User: What surface does this nanobody cover on its target, the bacterial sporulation initiation inhibitor Soj?

Target: MKKIIAVSNQKGGVGKTTTSINLAAGLADKGYQVLLIDLDAQGNATSGLGVYQFSYDMYDVIRGRKSLREIIQPTYREGLSVAPASVQLAGADIEIAEAKHREYFLQKALQEEKEMWDYIIIDCPPSLGLMTLNAFCAADSVLIPVQCEYYALEGLSQLLNTMRLVQKHFHPQLKIEGVLLTMQDARTNLGMEVGEEVRKYFKDKVYQTVIPRNVRLSEAPSHGKAIMDYDARSKGAQAYLQFVEEVDQ

Starting nanobody: EVQLVESGGGLVQPGGSLRLSCAASGFTFRYHHMSWVRQAPGKGLEWIGRIGGYGYTKYNPSLKSLVTISRDNSKNTLYLQMNSLRAEDTATYYCAKRDRDSTSTDPLAQLAYWGQGTTVTVSS

Here is the predicted structure of the unmutated complex.
């Protein structure tokens, strides 16, 4: 077991799910056994890896009805498996809202399972609610995709405050894995300036690799494939390969 | 149904170079890791290395400077380039594929599908 990494940002559309899928696929291609846990009720990481039919999912795991082993599905790619999610997972938030130790359901589910994997990647929902709290309590670190746009830094204070509260009250050893700049449009001064501001704030936590805005990245999930399996020659594919090398040092 | 067929072996002089090929069929080649393994006469199996579908490689540290593994996904073909060959590199060279469900951390124990091998002899 090397790491459990939660991929999170409270803002939607920043490349969170794309990053989760392509990091997991790249790590699997390096020879690791990789589990991608989909913790978003929209199920985009699940369907983005071509997993469309399953009897049980993360809803059943969070509620304590099934073990992770019972629900894990293989993907088309050797070394890559997914713990799927569906819209049912939205009901889990409500059902566990008043439970004792509600922040630790995922951590408990992972206790025996994590020895089976080299990496576990958790695709968090685009919120700072109970599923994200569960992810942060279970993970070693949080990887933060940040879209290069005018308001990129505004929402990050809420995420960082949530991480501080988790560190203080639930999981003192939670760390920042790193910050990944996404969807940069090199044709505009704004995209470059936002990137520079993020680097000034996070310094050495920001990856050298920047993920460009690339239509092939947005198309790949509808084909159920990671970007390297959909269009290996695209700028998006090349960027994610470089990013995977930075993560696995 | 998995079939792996090595070729390109033969007699080569010390200091020479040789490129081995492995033709693969019966599975979607680009989604799977591929490995090279060798066995010198009277010796055990020695793992050479592996390559993923995206091109990530890992090598046996003792052989890393001597070999290069590559693949061409459009031709379903795995390659082993060997340079500066020595008499101790005389062996049968095997192309192999992992069992996707293996839980072993031993790179040899993971391998479930093997070719027939191709023999390389390094001799003057």
């Amino acid at each position: 077991m090397k790491k459990i990494i939660a991929v999170s940002n409270q803002k939607g559309g920043v490349g969170k799910t794309t990053t989760s899928i392509n990091l997991a696929a790249g790590l699997a291609d390096k020879g690791y056994q990789v589990l991608l846990i989909d913790l978003d009720a929209q199920g985009n990481a699940t369907s983005g890896l071509g997993v469309y039919q399953f009897s049980y999912d993360m809803y059943d795991v969070i509620r304590g009805r099934k073990s992770l082993r019972e629900i894990i599905q293989p993907t088309y790619r050797e070394g890559l498996s997914v713990a799927p999610a569906s819209v049912q997972l939205a009901g889990a938030d409500i059902e566990i809202a008043e439970a004792k130790h509600r922040e630790y359901f995922l951590q408990k589910a992972l206790q025996e399972e994590k020895e089976m994997w080299d990496y576990i990647i958790i695709d968090c929902p685009p919120s700072l609610g109970l599923m994200t709290l569960n992810a942060f309590c279970a993970a070693d670190s949080v990887l933060i995709p940040v879209q290069c746009e005018y308001y990129a830094l505004e929402g990050l204070s809420q995420l960082l405050n949530t991480m501080r509260l988790v560190q203080k009250h639930f999981h003192p050893q939670l760390k920042i894995e790193g910050v990944l700049l996404t969807m940069q449009d090199a044709r505009t001064n704004l995209g470059m300036e936002v990137g520079e501001e993020v680097r000034k704030y996070f310094k050495d936590k920001v990856y050298q690799t920047v993920i460009p805005r690339n239509v092939r990245l947005s198309e790949a999930p509808s084909h159920g494939k990671a970007i390297m399996d959909y269009d290996a020659r695209s700028k998006g594919a090349q960027a994610y390969l470089q990013f995977v090398e930075e993560v696995d040092q | 149904e998995v079939q792996l067929v090595e070729s390109g072996g033969g007699l080569v002089q010390p200091g020479g170079s040789l490129r081995l090929s492995c033709a693969a069929s019966g599975f979607t080649f680009r989604y799977h890791h591929m490995s090279w393994v060798r066995q010198a006469p009277g010796k055990g199996l020695e793992w050479i290395g592996r390559i993923g579908g995206y091109g990530y490689t890992k090598y046996n540290p003792s052989l890393k400077s001597l070999v290069t593994i590559s693949r061409d996904n459009s031709k379903n073909t795995l390659y082993l380039q060997m340079n500066s060959l020595r008499a101790e590199d005389t062996a049968t060279y095997y192309c192999a594929k992992r069992d996707r469900d293996s839980t072993s951390t031993d790179p040899l124990a993971q391998l479930a599908y093997w070719g027939q091998g191709t023999t390389v002899t390094v001799s003057s």

Reply: It covers several helices and neighbouring loops, where charged side chains mingle with nonpolar ones. All structures and binding outcomes here are computed, not measured. Numbering runs sequentially along each chain, without an antibody scheme.

User: The first round is Tyr56Phe, in CDR2. What happens?

Reply: Tyr56 lies against target Gly26, Asp29, Lys30, Leu241 and Glu245, hydrogen bonding to Leu241's backbone. The variant is predicted to bind more tightly and becomes the running best. Phenylalanine loses that bond but adds target Val244, suggesting this spot prefers a nonpolar ring tip.

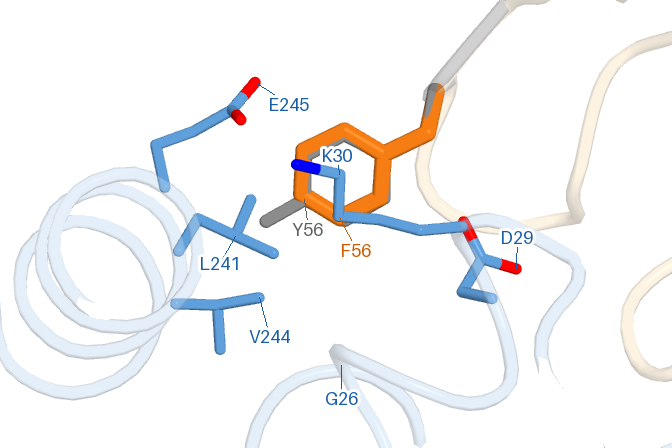
Tyr56Phe near target Leu241, Val244 and Glu245, with the old side chain gray, the new orange and target residues blue. These views use one predicted model apiece and draw its polar contacts as dashes; the text follows the consensus of the predictions, so the two can differ.

User: What about Arg30Glu in CDR1 with Thr105Arg in CDR3?

Reply: Arg30 hydrogen bonds to target Asp229's backbone and, through its own backbone, to Arg77, while sitting near positively charged Lys225. Thr105 has no lasting contact. The pair ranks higher and is carried forward. Glu30 keeps only the Arg77 bond, binder Tyr31 loses its bond to Lys225, and Arg105 forms a salt bridge with target Asp118. Better charge matching at either position could contribute.

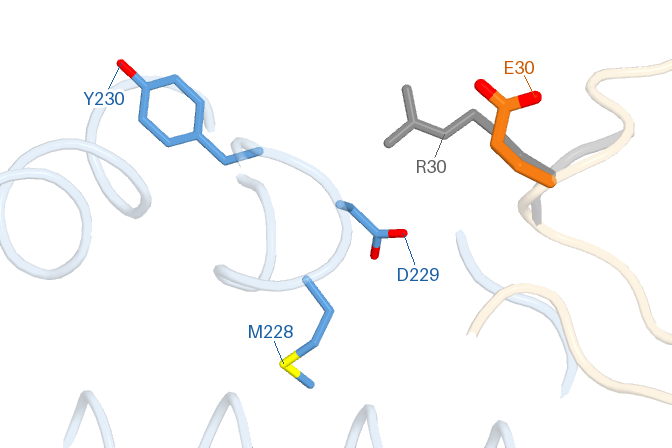
Arg30Glu beside target Met228, Asp229 and Tyr230.

User: And Gly53Arg, in CDR2?

Reply: Gly53's backbone hydrogen bonds to target Asp29. Predicted affinity is far lower, so glycine stays. The variant cannot be placed reliably on Soj, leaving crowding by arginine as only a guess.

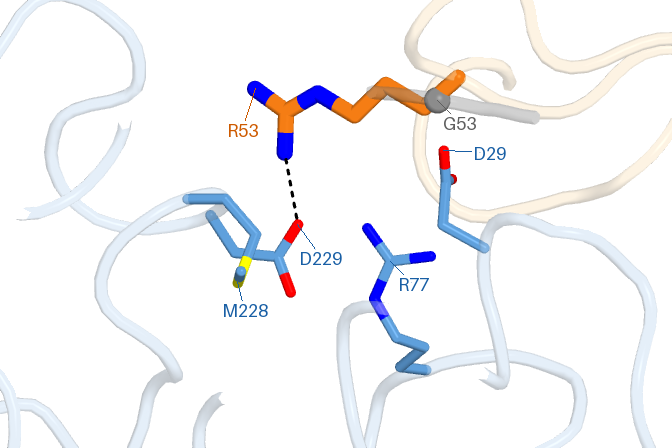
Gly53Arg with target Asp29, Arg77, Met228 and Asp229.

User: How does the reversal Arg105Thr fare?

Reply: Arg105 pairs with target Asp118. Reverting it is predicted to be very harmful. Threonine finds no steady partner, and since Glu30 remains, Arg105 probably supplies much of the earlier gain.

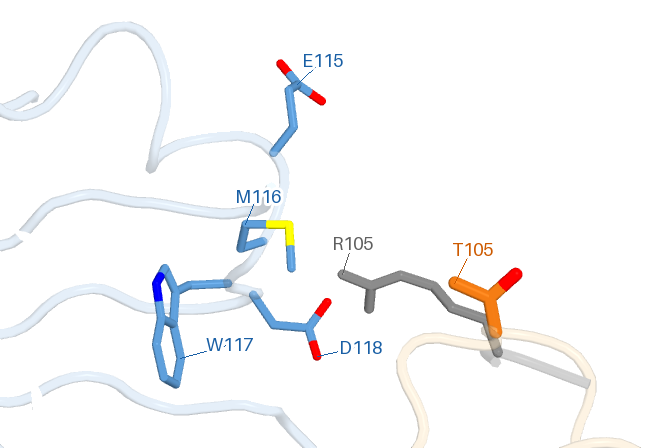
Arg105Thr near target Glu115, Met116, Trp117 and Asp118.

User: What do Tyr31Glu and Tyr54Met do together?

Reply: In CDR1, Tyr31 rests on target Tyr76 and Asp229 and shares a backbone hydrogen bond with Glu78. In CDR2, Tyr54 nestles among target Ala25, Gly26, Asp29, Arg77, Met228, Asp229 and Leu241, its side chain hydrogen bonding to Arg77 and Asp229. This variant comes out far behind in the prediction. Both positions lose Asp229, methionine makes neither side-chain bond, and nearby contacts rearrange. Either lost ring could be responsible.

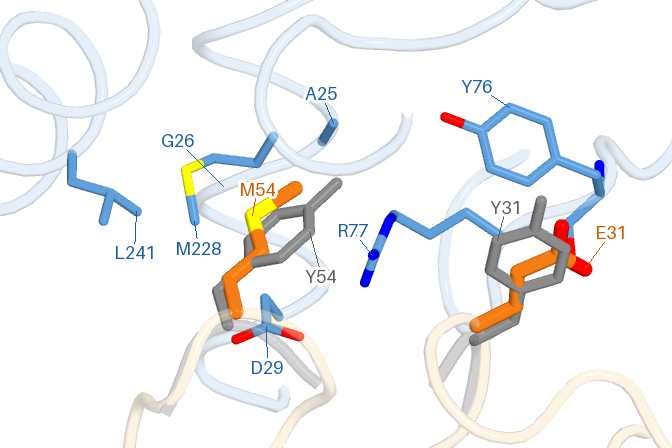
Tyr31Glu and Tyr54Met among target Asp29, Tyr76, Arg77, Met228 and Leu241.

User: And Tyr31Gly with Arg98Lys?

Reply: Tyr31 leans on target Tyr76 and Asp229, while CDR3's Arg98 forms a salt bridge with target Glu78. The combination ranks far lower than the running best. Glycine retains just the backbone bond, and lysine touches Glu78 without the bridge. Binder His32 and Arg100 each lose a hydrogen bond too. Lost ring packing may matter, but neither edit is isolated.

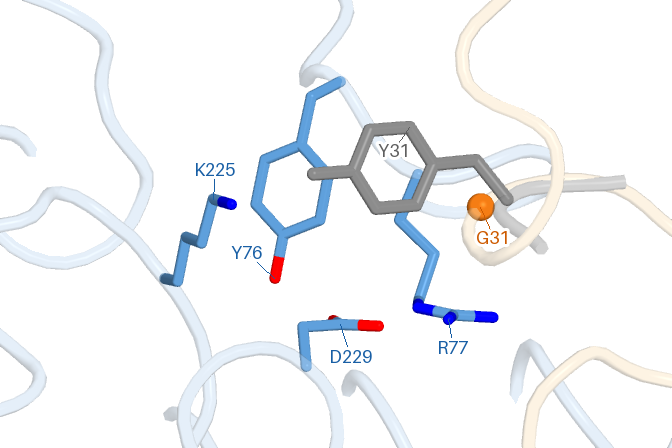
Tyr31Gly beside target Tyr76, Arg77, Lys225 and Asp229.

User: What does Phe56Tyr do now?

Reply: Phe56 touches target Asp29, Lys30, Leu241, Val244 and Glu245. With tyrosine, the design is predicted to bind more weakly. The bond to Leu241 returns and the Val244 contact disappears, again suggesting that nonpolar packing is worth more here than the hydroxyl.

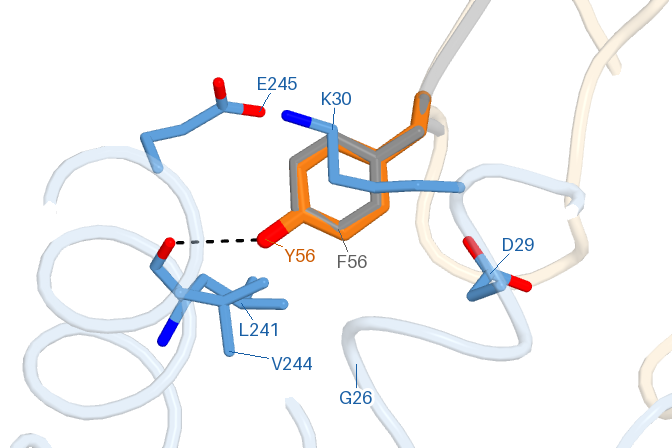
Phe56Tyr near target Leu241, Val244 and Glu245.

User: How about His32Asn, in CDR1?

Reply: His32 hydrogen bonds to target Glu78. The edit is predicted to be harmless, ranking about level, and the running best keeps histidine. Asparagine only grazes Glu78, so that bond seems dispensable.

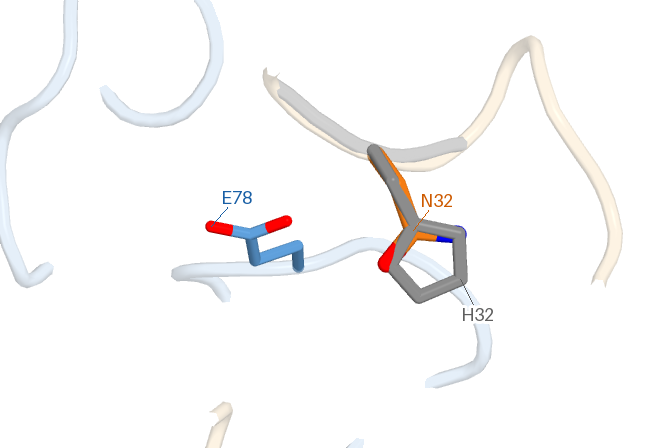
His32Asn beside target Glu78.

User: What comes of Gly53Val?

Reply: Gly53 offers just its backbone bond to target Asp29. The valine variant ranks much lower. It keeps that bond and touches target Arg77, but neighbours trade contacts, with binder Tyr31 leaving target Asp229. Given the arginine result, a side chain here may disturb how the loops settle.

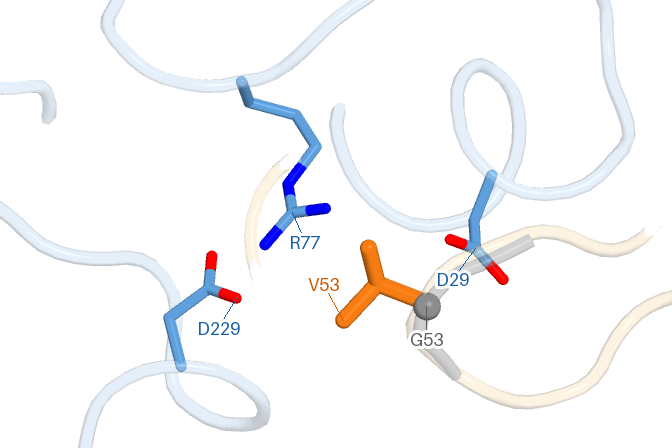
Gly53Val with target Asp29, Arg77 and Asp229.

User: And Tyr54Val?

Reply: Tyr54 reaches across the site to bond with target Arg77 and Asp229. Predicted affinity is lower with valine. It still touches target Asp29, Met228 and Leu241 but loses both bonds, and binder Phe56 slips from target Val244. Valine probably underfills the space.

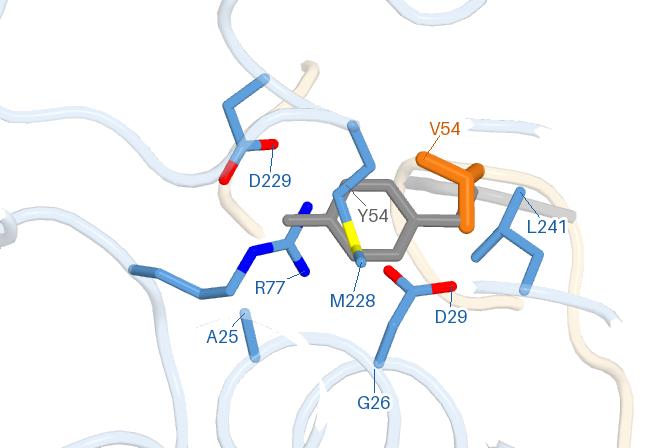
Tyr54Val among target Asp29, Arg77, Met228, Asp229 and Leu241.

User: What about Arg100Ala, in CDR3?

Reply: Arg100 hydrogen bonds to the backbones of target Thr75 and Arg77. Predicted affinity is essentially unchanged, and the running best stands. Alanine makes no stable contact and binder Arg98 loses its salt bridge, while Arg105 gains a bond to target Met116's backbone. The lost interactions may be minor or offset.

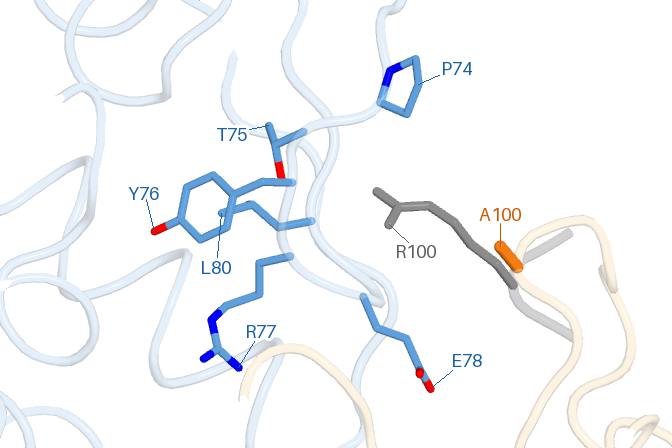
Arg100Ala near target Thr75, Arg77 and Glu78.

User: How does Tyr54Ser compare with the running best?

Reply: Tyr54's ring spans the space between target Ala25, Arg77 and Met228. The serine variant is predicted to bind far more weakly. Only the backbone bond to target Asp29 and contact with Leu241 survive, so a hydroxyl on a short side chain apparently cannot replace tyrosine.

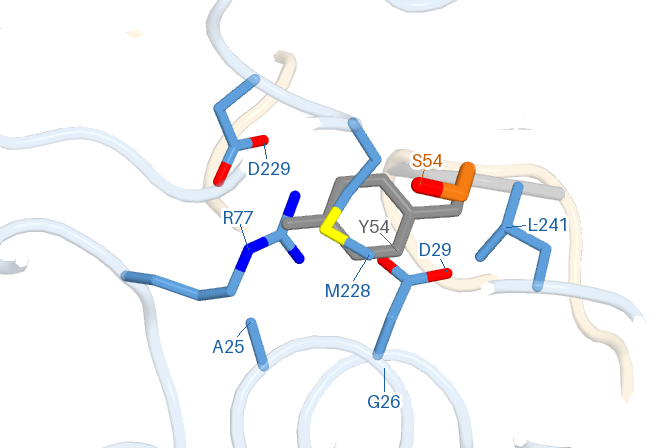
Tyr54Ser among target Ala25, Asp29, Arg77, Met228 and Leu241.

User: And Tyr31Lys alone?

Reply: Tyr31 sits against target Tyr76 and Asp229, its backbone paired with Glu78. Lysine comes out far behind in the prediction. No trustworthy pose emerges to explain why, though every tested loss of this ring accompanies a large drop.

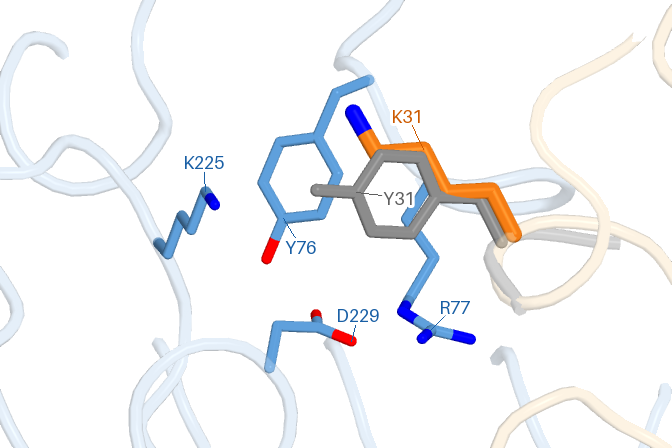
Tyr31Lys, overlaid on the earlier design's pose, near target Tyr76, Arg77, Lys225 and Asp229.

User: What happens with His33Ile, in CDR1?

Reply: His33 hydrogen bonds to target Glu78 and the backbones of target Ala28, Asp29 and Gly31. The edit is predicted to be helpful and joins the running best. Isoleucine gives up the side-chain bonds but still contacts target Gly31 and Glu78, keeping its backbone bond to the latter. Binder Arg98 now reaches target Gly31, and binder Tyr31 regains target Lys225. A nonpolar side chain may let these neighbours fit better.

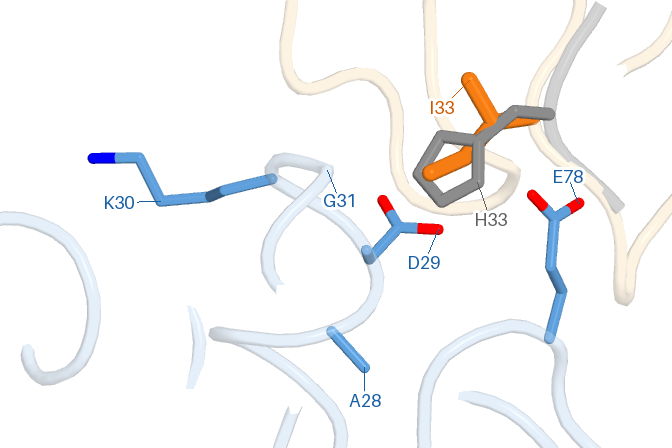
His33Ile beside target Ala28, Asp29, Gly31 and Glu78.

User: Which design is best overall?

Reply: The one carrying Arg30Glu, His33Ile, Tyr56Phe and Thr105Arg. It ranks far higher than the start, with a confidently predicted interface.

Final nanobody: EVQLVESGGGLVQPGGSLRLSCAASGFTFEYHIMSWVRQAPGKGLEWIGRIGGYGFTKYNPSLKSLVTISRDNSKNTLYLQMNSLRAEDTATYYCAKRDRDSTSRDPLAQLAYWGQGTTVTVSS

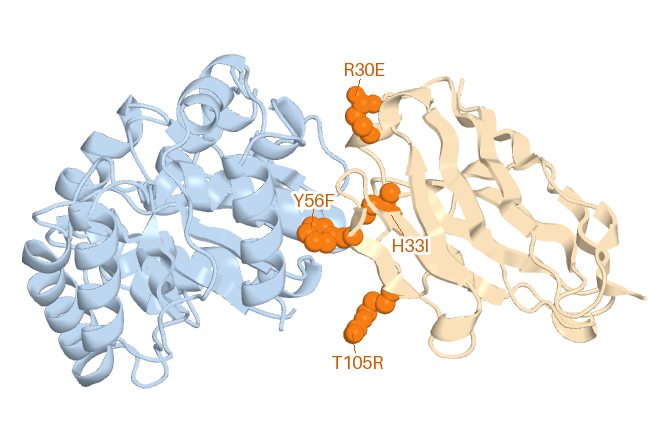
The final complex, with Soj pale blue, the nanobody pale orange and changed side chains as orange spheres.

User: What does this target want from a binder?

Reply: The predictions favor three aromatic anchors: Tyr31 against target Tyr76, Tyr54 bonding to target Arg77 and Asp229, and Phe56 against target Leu241 and Val244. In the binder, they also favor glycine at 53, nonpolar isoleucine at 33 and, alongside Glu30, arginine at 105, although its bridge to target Asp118 is not among the final model's contacts. Binder positions 32 and 100 tolerate the edits tried. The predictions argue against adding bulk at 53, removing the rings at 31 or 54, and choosing side chains at 33 or 56 just for extra hydrogen bonds.